The target is NAD(+) diphosphatase from Lactobacillaceae.

Target sequence: MPCRSCGHKIYPEISPVIVVAITNGDKILLTKFLTGYKKHALLSGYVEIGETLEDTIKREVSEEVGLSVHNIRYYSSQPRAFTHSLLMGFTAELDKDLAINLETDELSKAQWFERDNIPHDDKTLSLTWNMIEAFRNHEF

Starting minibinder sequence: SSKELEEIANEFVSAMRNGEGKGHELARRLLSILSKMSPKDAKRAMKELLDFLREALEKHPPDNDDLTPLKLFLKEVRNQ

Backbone model:
């Protein structure tokens, strides 16, 4: 049964989520979910009503880290059962403005990593892991 | 109700680990609880929830892609 983004209780609902690997040359922006939590991830956000995927990416990047991006390119997608979500992965390049408004509170922080100095996590089949490894391996 | 917050945090992490689609339901439960509190009490309760989540996640860290919806949930709650 195909899912619906807005359905009755008898129909599955799927929430669209963007995941974006923001790059600046040989640097990638990684996020960390809680101060003290050791795993890194990519910036992500729910698509809101009336947005294109590009709109969502630009909004989330501006809101979370105070940056702007261009050259937004689709990478791949992955469904996630926990939230009934479809994760849609993108790469994007940092605009010339280098003012970074990184969050340092309890919820998240963001940090630039050099391609050759990205922390290693255990191999998984996750979209985030695939995209980080693709960057490490010069695929973008 | 510190006990309720601990239960929600543990249930959230357990659902994430088991691949269960309970994230939106748990978010609605949390928001319902917080909406019944004064702003001061809600802020304290949110801080307690974050501590419980950090503890649970550090003990049994899930895949990164399982964290994205939790990060979005907490961002949404923070903006309340």
């Amino acid at each position: 049964m195909p899912c619906r983004s807005c359905g009755h209780k008898i129909y599955p609902e799927i929430s669209p989520v963007i995941v974006v690997a923001i790059t600046n040359g040989d640097k990638i922006l990684l996020t960390k979910f809680l101060t003290g939590y050791k795993k890194h991830a990519l910036l992500s956000g729910y698509v809101e009503i009336g947005e294109t995927l590009e709109d969502t990416i630009k909004r989330e990047v501006s809101e979370e880290v105070g940056l702007s991006v261009h050259n937004i390119r689709y990478y791949s997608s992955q469904p996630r059962a926990f939230t009934h979500s479809l994760l849609m992965g993108f790469t994007a390049e940092l605009d010339k403005d280098l003012a970074i408004n990184l969050e340092t509170d309890e919820l998240s922080k963001a940090q630039w990593f050099e391609r050759d100095n990205i922390p290693h996590d255990d191999k998984t089949l996750s979209l985030t892991w695939n995209m980080i490894e693709a960057f490490r391996n010069h695929e973008f | 109700s510190s006990k309720e917050l601990e239960e929600i945090a543990n249930e959230f992490v357990s659902a994430m680990r088991n691949g269960e689609g309970k994230g939106h339901e748990l978010a609605r439960r949390l928001l319902s609880i917080l909406s019944k509190m004064s702003p001061k009490d809600a802020k304290r309760a949110m801080k307690e929830l974050l501590d419980f989540l950090r503890e649970a996640l550090e003990k049994h860290p899930p895949d990164n892609d399982d964290l994205t919806p939790l990060k979005l949930f907490l961002k949404e709650v923070r903006n309340q």

All structures and outcomes described here are model predictions, and none has been measured experimentally.

Round 1 mutates binder lysine 22 to arginine and proline 69 to glutamate, and predicted binding is improved. Where Pro69 only rests against target Thr83, Glu69 hydrogen-bonds to that residue's side chain and backbone, contacts target Phe82 and forms a salt bridge with target Arg80. Binder Arg22 merely grazes Phe82, so the carboxylate is the likelier cause, although neither mutation is tested alone. This variant becomes the incumbent.

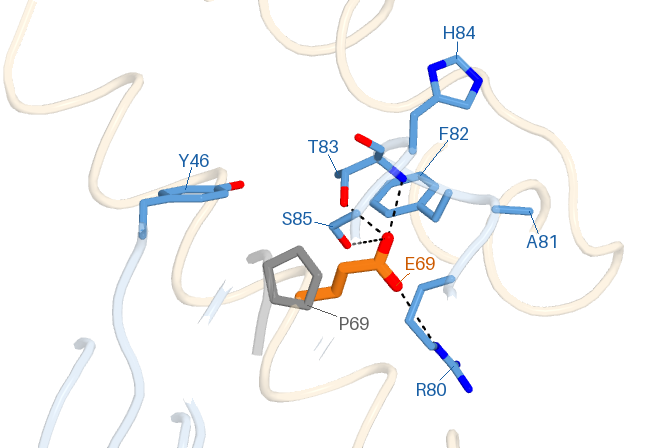
Proline 69 to glutamate near target Arg80, Phe82 and Thr83, with the old side chain gray, the new one orange and target residues blue. Here and below, any dashes link polar atoms that lie close in one sampled model; the discussion ignores those that don't recur across predictions.

Round 2 changes phenylalanine 73 to leucine, which is predicted to strengthen binding greatly. The aromatic ring contacts target Thr83, whereas leucine lies against both Thr83 and its neighbor Phe82, and binder Glu76 now reaches target Tyr46. The smaller, branched side chain probably lets its helix fit this loop more closely. Leu73 is carried forward.

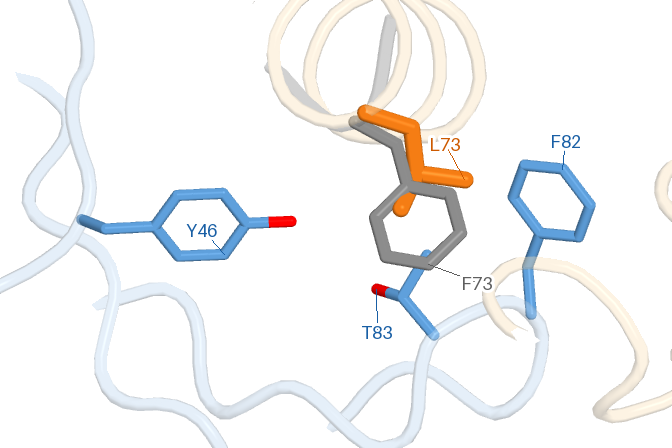
Phenylalanine 73 to leucine beside target Tyr46, Phe82 and Thr83.

In round 3, aspartate 65 to glutamate is computed to be unfavorable. Both side chains hydrogen-bond to the backbone of target Leu127 and Thr128 and to the Thr128 hydroxyl, but glutamate loses the salt bridge to target Arg80. Its extra methylene may prevent the carboxylate from serving both sites at once. Asp65 stays.

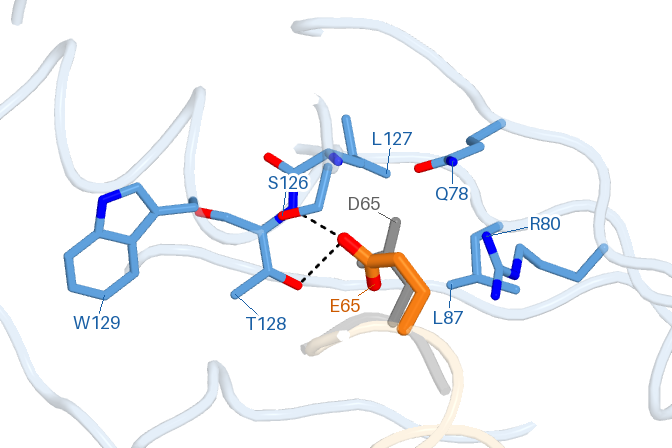
Aspartate 65 to glutamate among target Arg80, Leu127 and Thr128.

Round 4 combines leucine 72 to phenylalanine, leucine 73 to valine and lysine 75 to glutamine, and ranks lower than the incumbent. Phe72 keeps leucine's contacts with target Val17, Ser44, Gly45 and Tyr46. The shorter Val73 scarcely reaches target Phe82 and Thr83, and neutral Gln75 gives up the salt bridge to target Glu64. Either loss could contribute, and the set is dropped.

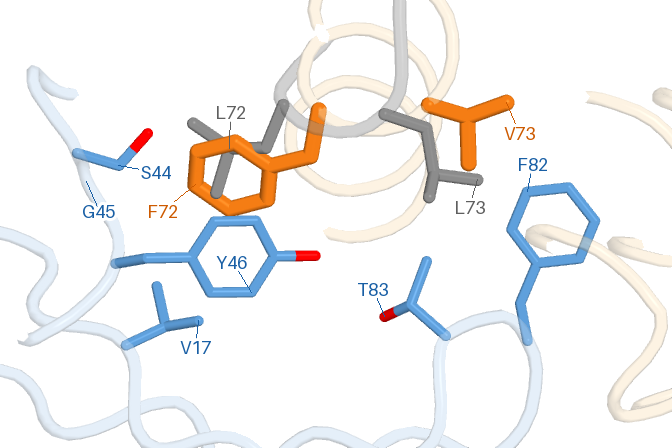
Leucine 72 to phenylalanine and leucine 73 to valine, with target Val17, Tyr46, Phe82 and Thr83.

Leucine 70 to phenylalanine, in round 5, is predicted to weaken binding. The ring retains leucine's contact with target Phe33 and adds target Phe82, so the contacts do not explain the decline. The incumbent keeps Leu70.

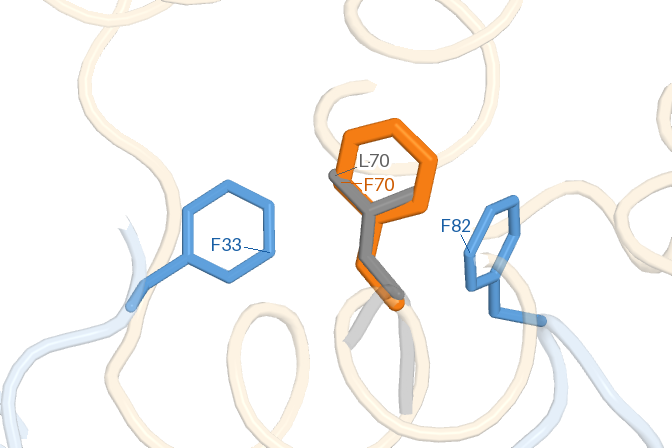
Leucine 70 to phenylalanine with target Phe33 and Phe82.

Round 6 mutates histidine 24 to arginine, and predicted binding is essentially unchanged. Arginine preserves the hydrogen bond to the backbone of target Thr83 but trades packing against that residue for a hydrogen bond to target Ser15. The exchange appears about even, and His24 is retained.

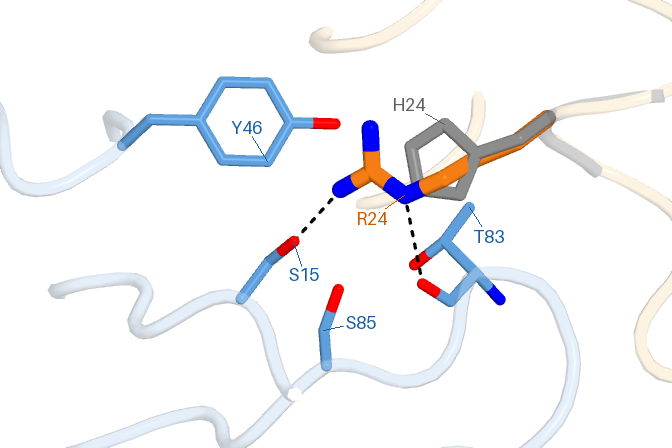
Histidine 24 to arginine near target Ser15 and Thr83.

Round 7 introduces aspartate 65 to serine, glutamate 69 to phenylalanine and leucine 72 to valine, a combination predicted to be severely damaging. Ser65 lacks the hydrogen bonds to target Leu127 and Thr128, Phe69 lacks those to target Thr83, and neither can pair its charge with target Arg80 as the acids do. Of leucine's target partners, Val72 keeps only Tyr46. Polar and hydrophobic losses plausibly add up, and the incumbent stands.

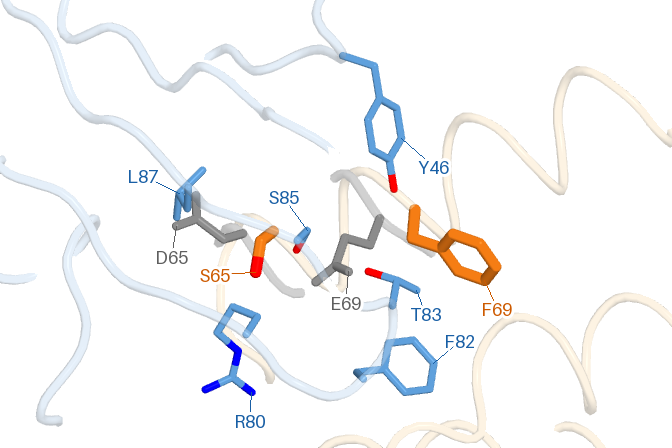
Aspartate 65 to serine and glutamate 69 to phenylalanine near target Arg80, Thr83 and Leu87, with the old binder overlaid on the new pose.

In round 8, glutamate 20 to lysine, glutamate 58 to phenylalanine and leucine 72 to tryptophan together rank far lower. Position 20 stays at the fringe of target Ala81 and Phe82, while Phe58 only brushes target Tyr37, against which glutamate packs. Trp72 loses target Ser44 and Gly45, and binder Lys71 loses its hydrogen bond to Ser44. The indole may be too bulky to seat on this strand, though its effect is not isolated. None is kept.

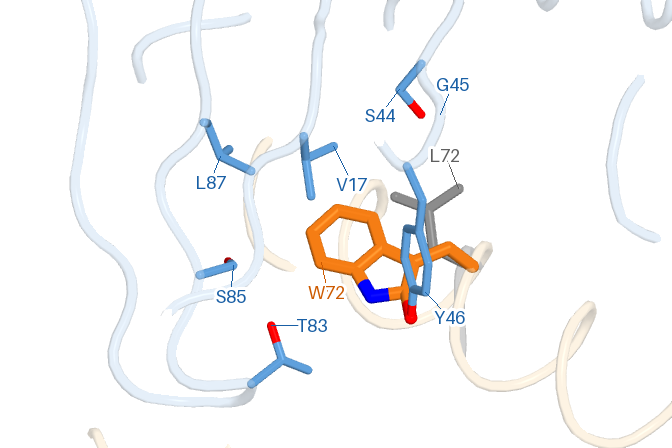
Leucine 72 to tryptophan with target Val17, Ser44, Gly45 and Tyr46.

Round 9 tests phenylalanine 12 to glutamate, proline 62 to tyrosine and leucine 72 to histidine. Predicted binding is sharply reduced, and the incumbent remains. The variant cannot be placed reliably on the target, so its contacts are unknown. In the incumbent, Phe12 lies against target Phe82, Leu72 covers the patch around target Tyr46, and Pro62 is peripheral. Putting polar groups at the hydrophobic contacts is a possible cause.

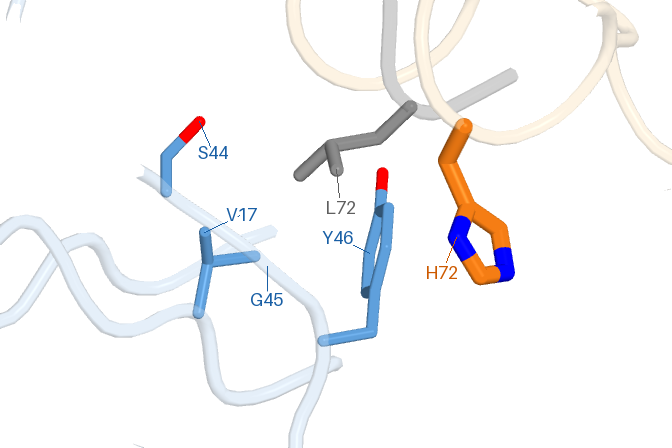
Leucine 72 to histidine with target Val17, Ser44, Gly45 and Tyr46.

Glycine 23 to alanine is computed to be unfavorable in round 10. The main-chain hydrogen bond to target Phe82 survives, and alanine adds packing against target Phe82 and Thr83, but binder Leu73 loses contact with both. The methyl group seems to crowd out a more useful interaction, and glycine stays.

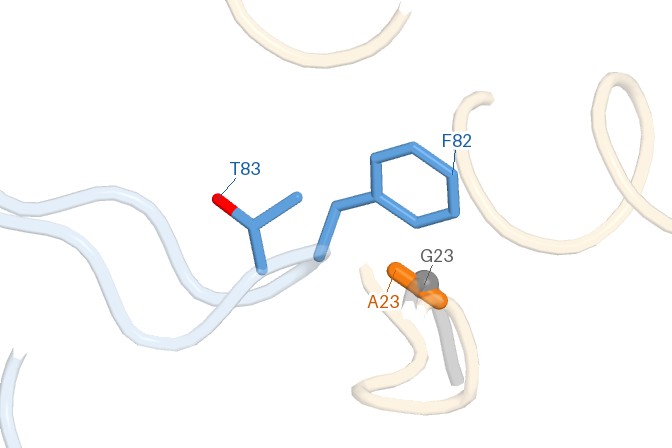
Glycine 23 to alanine beside target Phe82 and Thr83.

Round 11 joins alanine 15 to threonine, aspartate 66 to proline and glutamate 76 to glutamine, and is predicted to weaken binding greatly. The original residues contact target Phe82, Arg80 and Tyr46, respectively, but the variant yields no dependable complex for comparison. Proline cannot form aspartate's salt bridge and may distort the helix, while threonine may crowd Phe82. The cause is unresolved, and all are discarded.

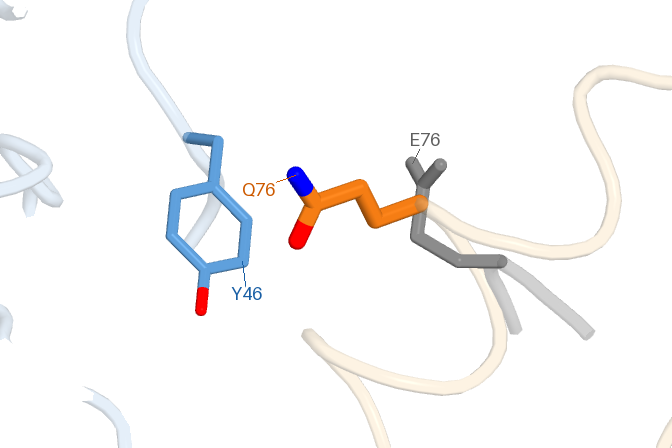
Glutamate 76 to glutamine with target Tyr46.

Round 12 pairs lysine 47 to arginine with aspartate 65 to glutamate, and the variant ranks lower. Either residue at position 47 only skims target Glu106. Glu65 gains a hydrogen bond to target Ser126 but again lacks the salt bridge to target Arg80, in line with its effect alone in round 3. Neither mutation is adopted.

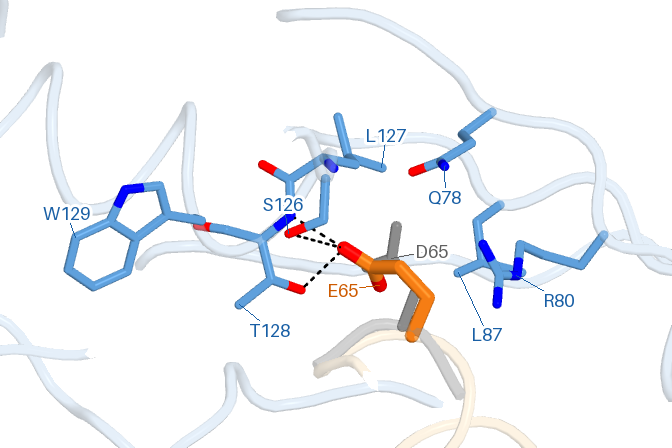
Aspartate 65 to glutamate near target Arg80, Ser126, Leu127 and Thr128.

In round 13, glutamate 76 to tryptophan is predicted to be tolerated, ranking about level with the incumbent. Glutamate touches target Tyr46, whereas tryptophan finds no consistent partner, which suggests that this contact contributes little. Glu76 remains.

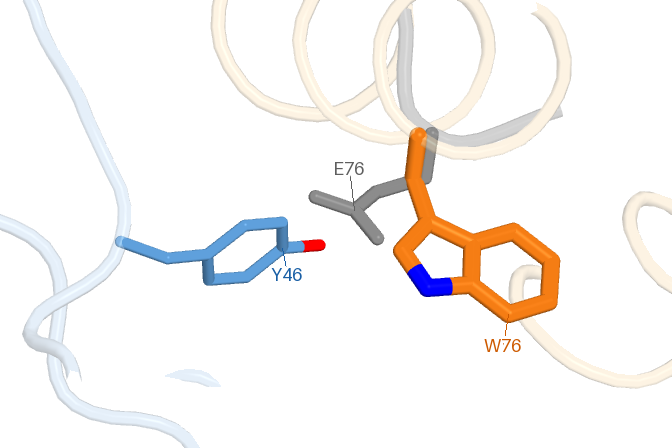
Glutamate 76 to tryptophan with target Tyr46.

Round 14 changes leucine 57 to isoleucine and glutamate 69 to isoleucine, and predicted binding is reduced. Position 57 still meets target Phe33 and Tyr37. Ile69 extends its packing to target Ser85 and Leu87 but forfeits the salt bridge to target Arg80 and the hydrogen bonds to target Thr83. Binder His24 also loses its bond to Thr83. Added nonpolar contact apparently fails to replace these polar interactions, and the pair is set aside.

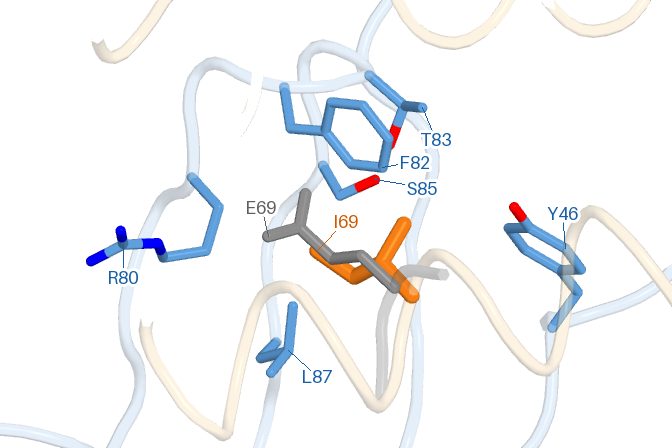
Glutamate 69 to isoleucine among target Arg80, Thr83, Ser85 and Leu87.

Arginine 54 to methionine, in round 15, leaves predicted binding about the same. A hydrogen bond to the backbone of target Thr35 gives way to packing against target Leu34 and Tyr37, so this loop seems to accept either kind of contact. The incumbent retains arginine.

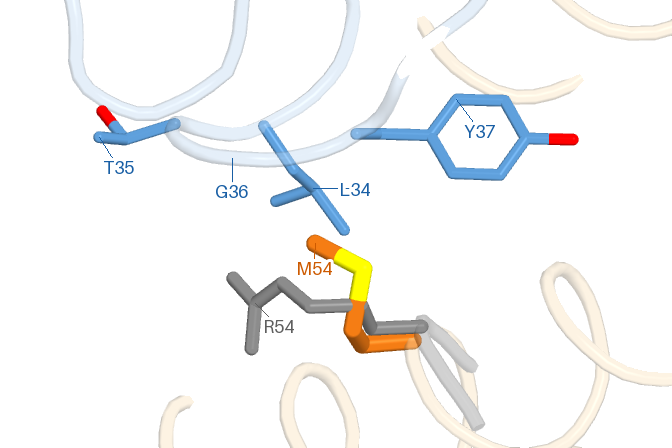
Arginine 54 to methionine alongside target Leu34, Thr35, Gly36 and Tyr37.

Round 16 mutates glycine 21 to histidine, which is predicted to be damaging. Glycine makes only glancing contact, while histidine hydrogen-bonds to the backbone of target Ala81 and leans on target His84. These gains do not account for the result, though the binder loop may need glycine's conformational freedom. Gly21 is kept.

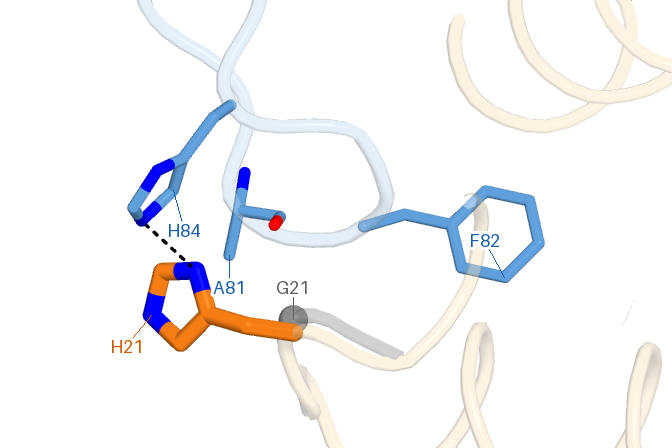
Glycine 21 to histidine near target Ala81, Phe82 and His84.

Round 17 combines leucine 57 to methionine, proline 62 to valine and aspartate 66 to serine, and is computed to be favorable. Met57 keeps target Tyr37 but leaves target Phe33. The backbone of Val62 hydrogen-bonds to target Lys39, which proline hardly touches, and Ser66 replaces a salt bridge to target Arg80 with a hydrogen bond. Binder Arg54 and Asp63 gain contacts with target Gly36 and Thr124, respectively. The binder loop may settle better without proline, but no single mutation can be credited. All three enter the incumbent.

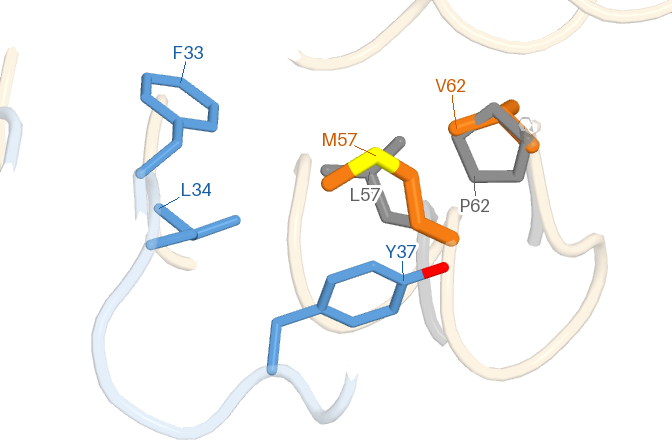
Leucine 57 to methionine and proline 62 to valine, with target Phe33, Leu34 and Tyr37.

This variant is the best of the series and ranks far higher than the starting design, with a confidently predicted interface. It carries Arg22, Met57, Val62, Ser66, Glu69 and Leu73.

Final sequence: SSKELEEIANEFVSAMRNGEGRGHELARRLLSILSKMSPKDAKRAMKELLDFLREAMEKHPVDNDSLTELKLLLKEVRNQ

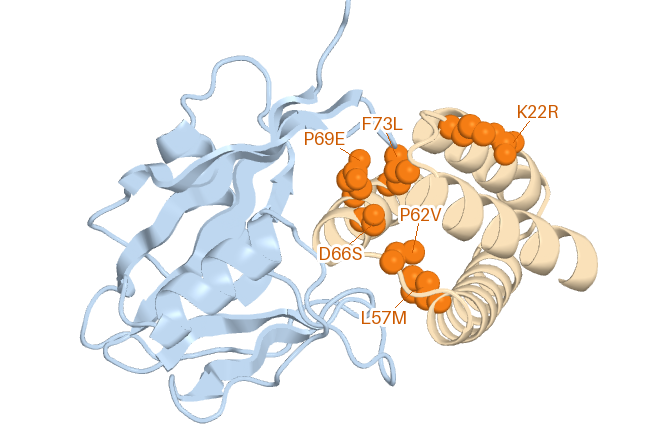
The whole final complex, with the target pale blue, the binder pale orange and side chains that differ from the start as orange spheres.

The predictions favor a binder whose fourth helix presents carboxylates to target Arg80: a short aspartate at position 65, which also bonds to target Leu127 and Thr128, and a glutamate at 69, which also bonds to target Thr83. Position 66 can be neutral, at least alongside Met57 and Val62. Farther along the helix, binder Lys75 and Arg78 supply positive charge to the acidic patch of target Glu64 and Asp105.

For the hydrophobic contacts of this helix, the predictions favor medium-sized aliphatic side chains. Leucine outranks phenylalanine at 70, against target Phe33, and especially at 73, against target Phe82 and Thr83. Leucine also appears preferable at 72, although every replacement there comes with other mutations. Binder Phe12, Ala15 and Met16 complete the nonpolar surface around target Phe82, while positions 24, 54 and 76 tolerate the substitutions tried. The predictions argue against lengthening Asp65, placing aromatic rings at 70 or 73, or adding side chains to Gly21 and Gly23, and, on the evidence of combined mutations only, against removing the acids at 65 and 69.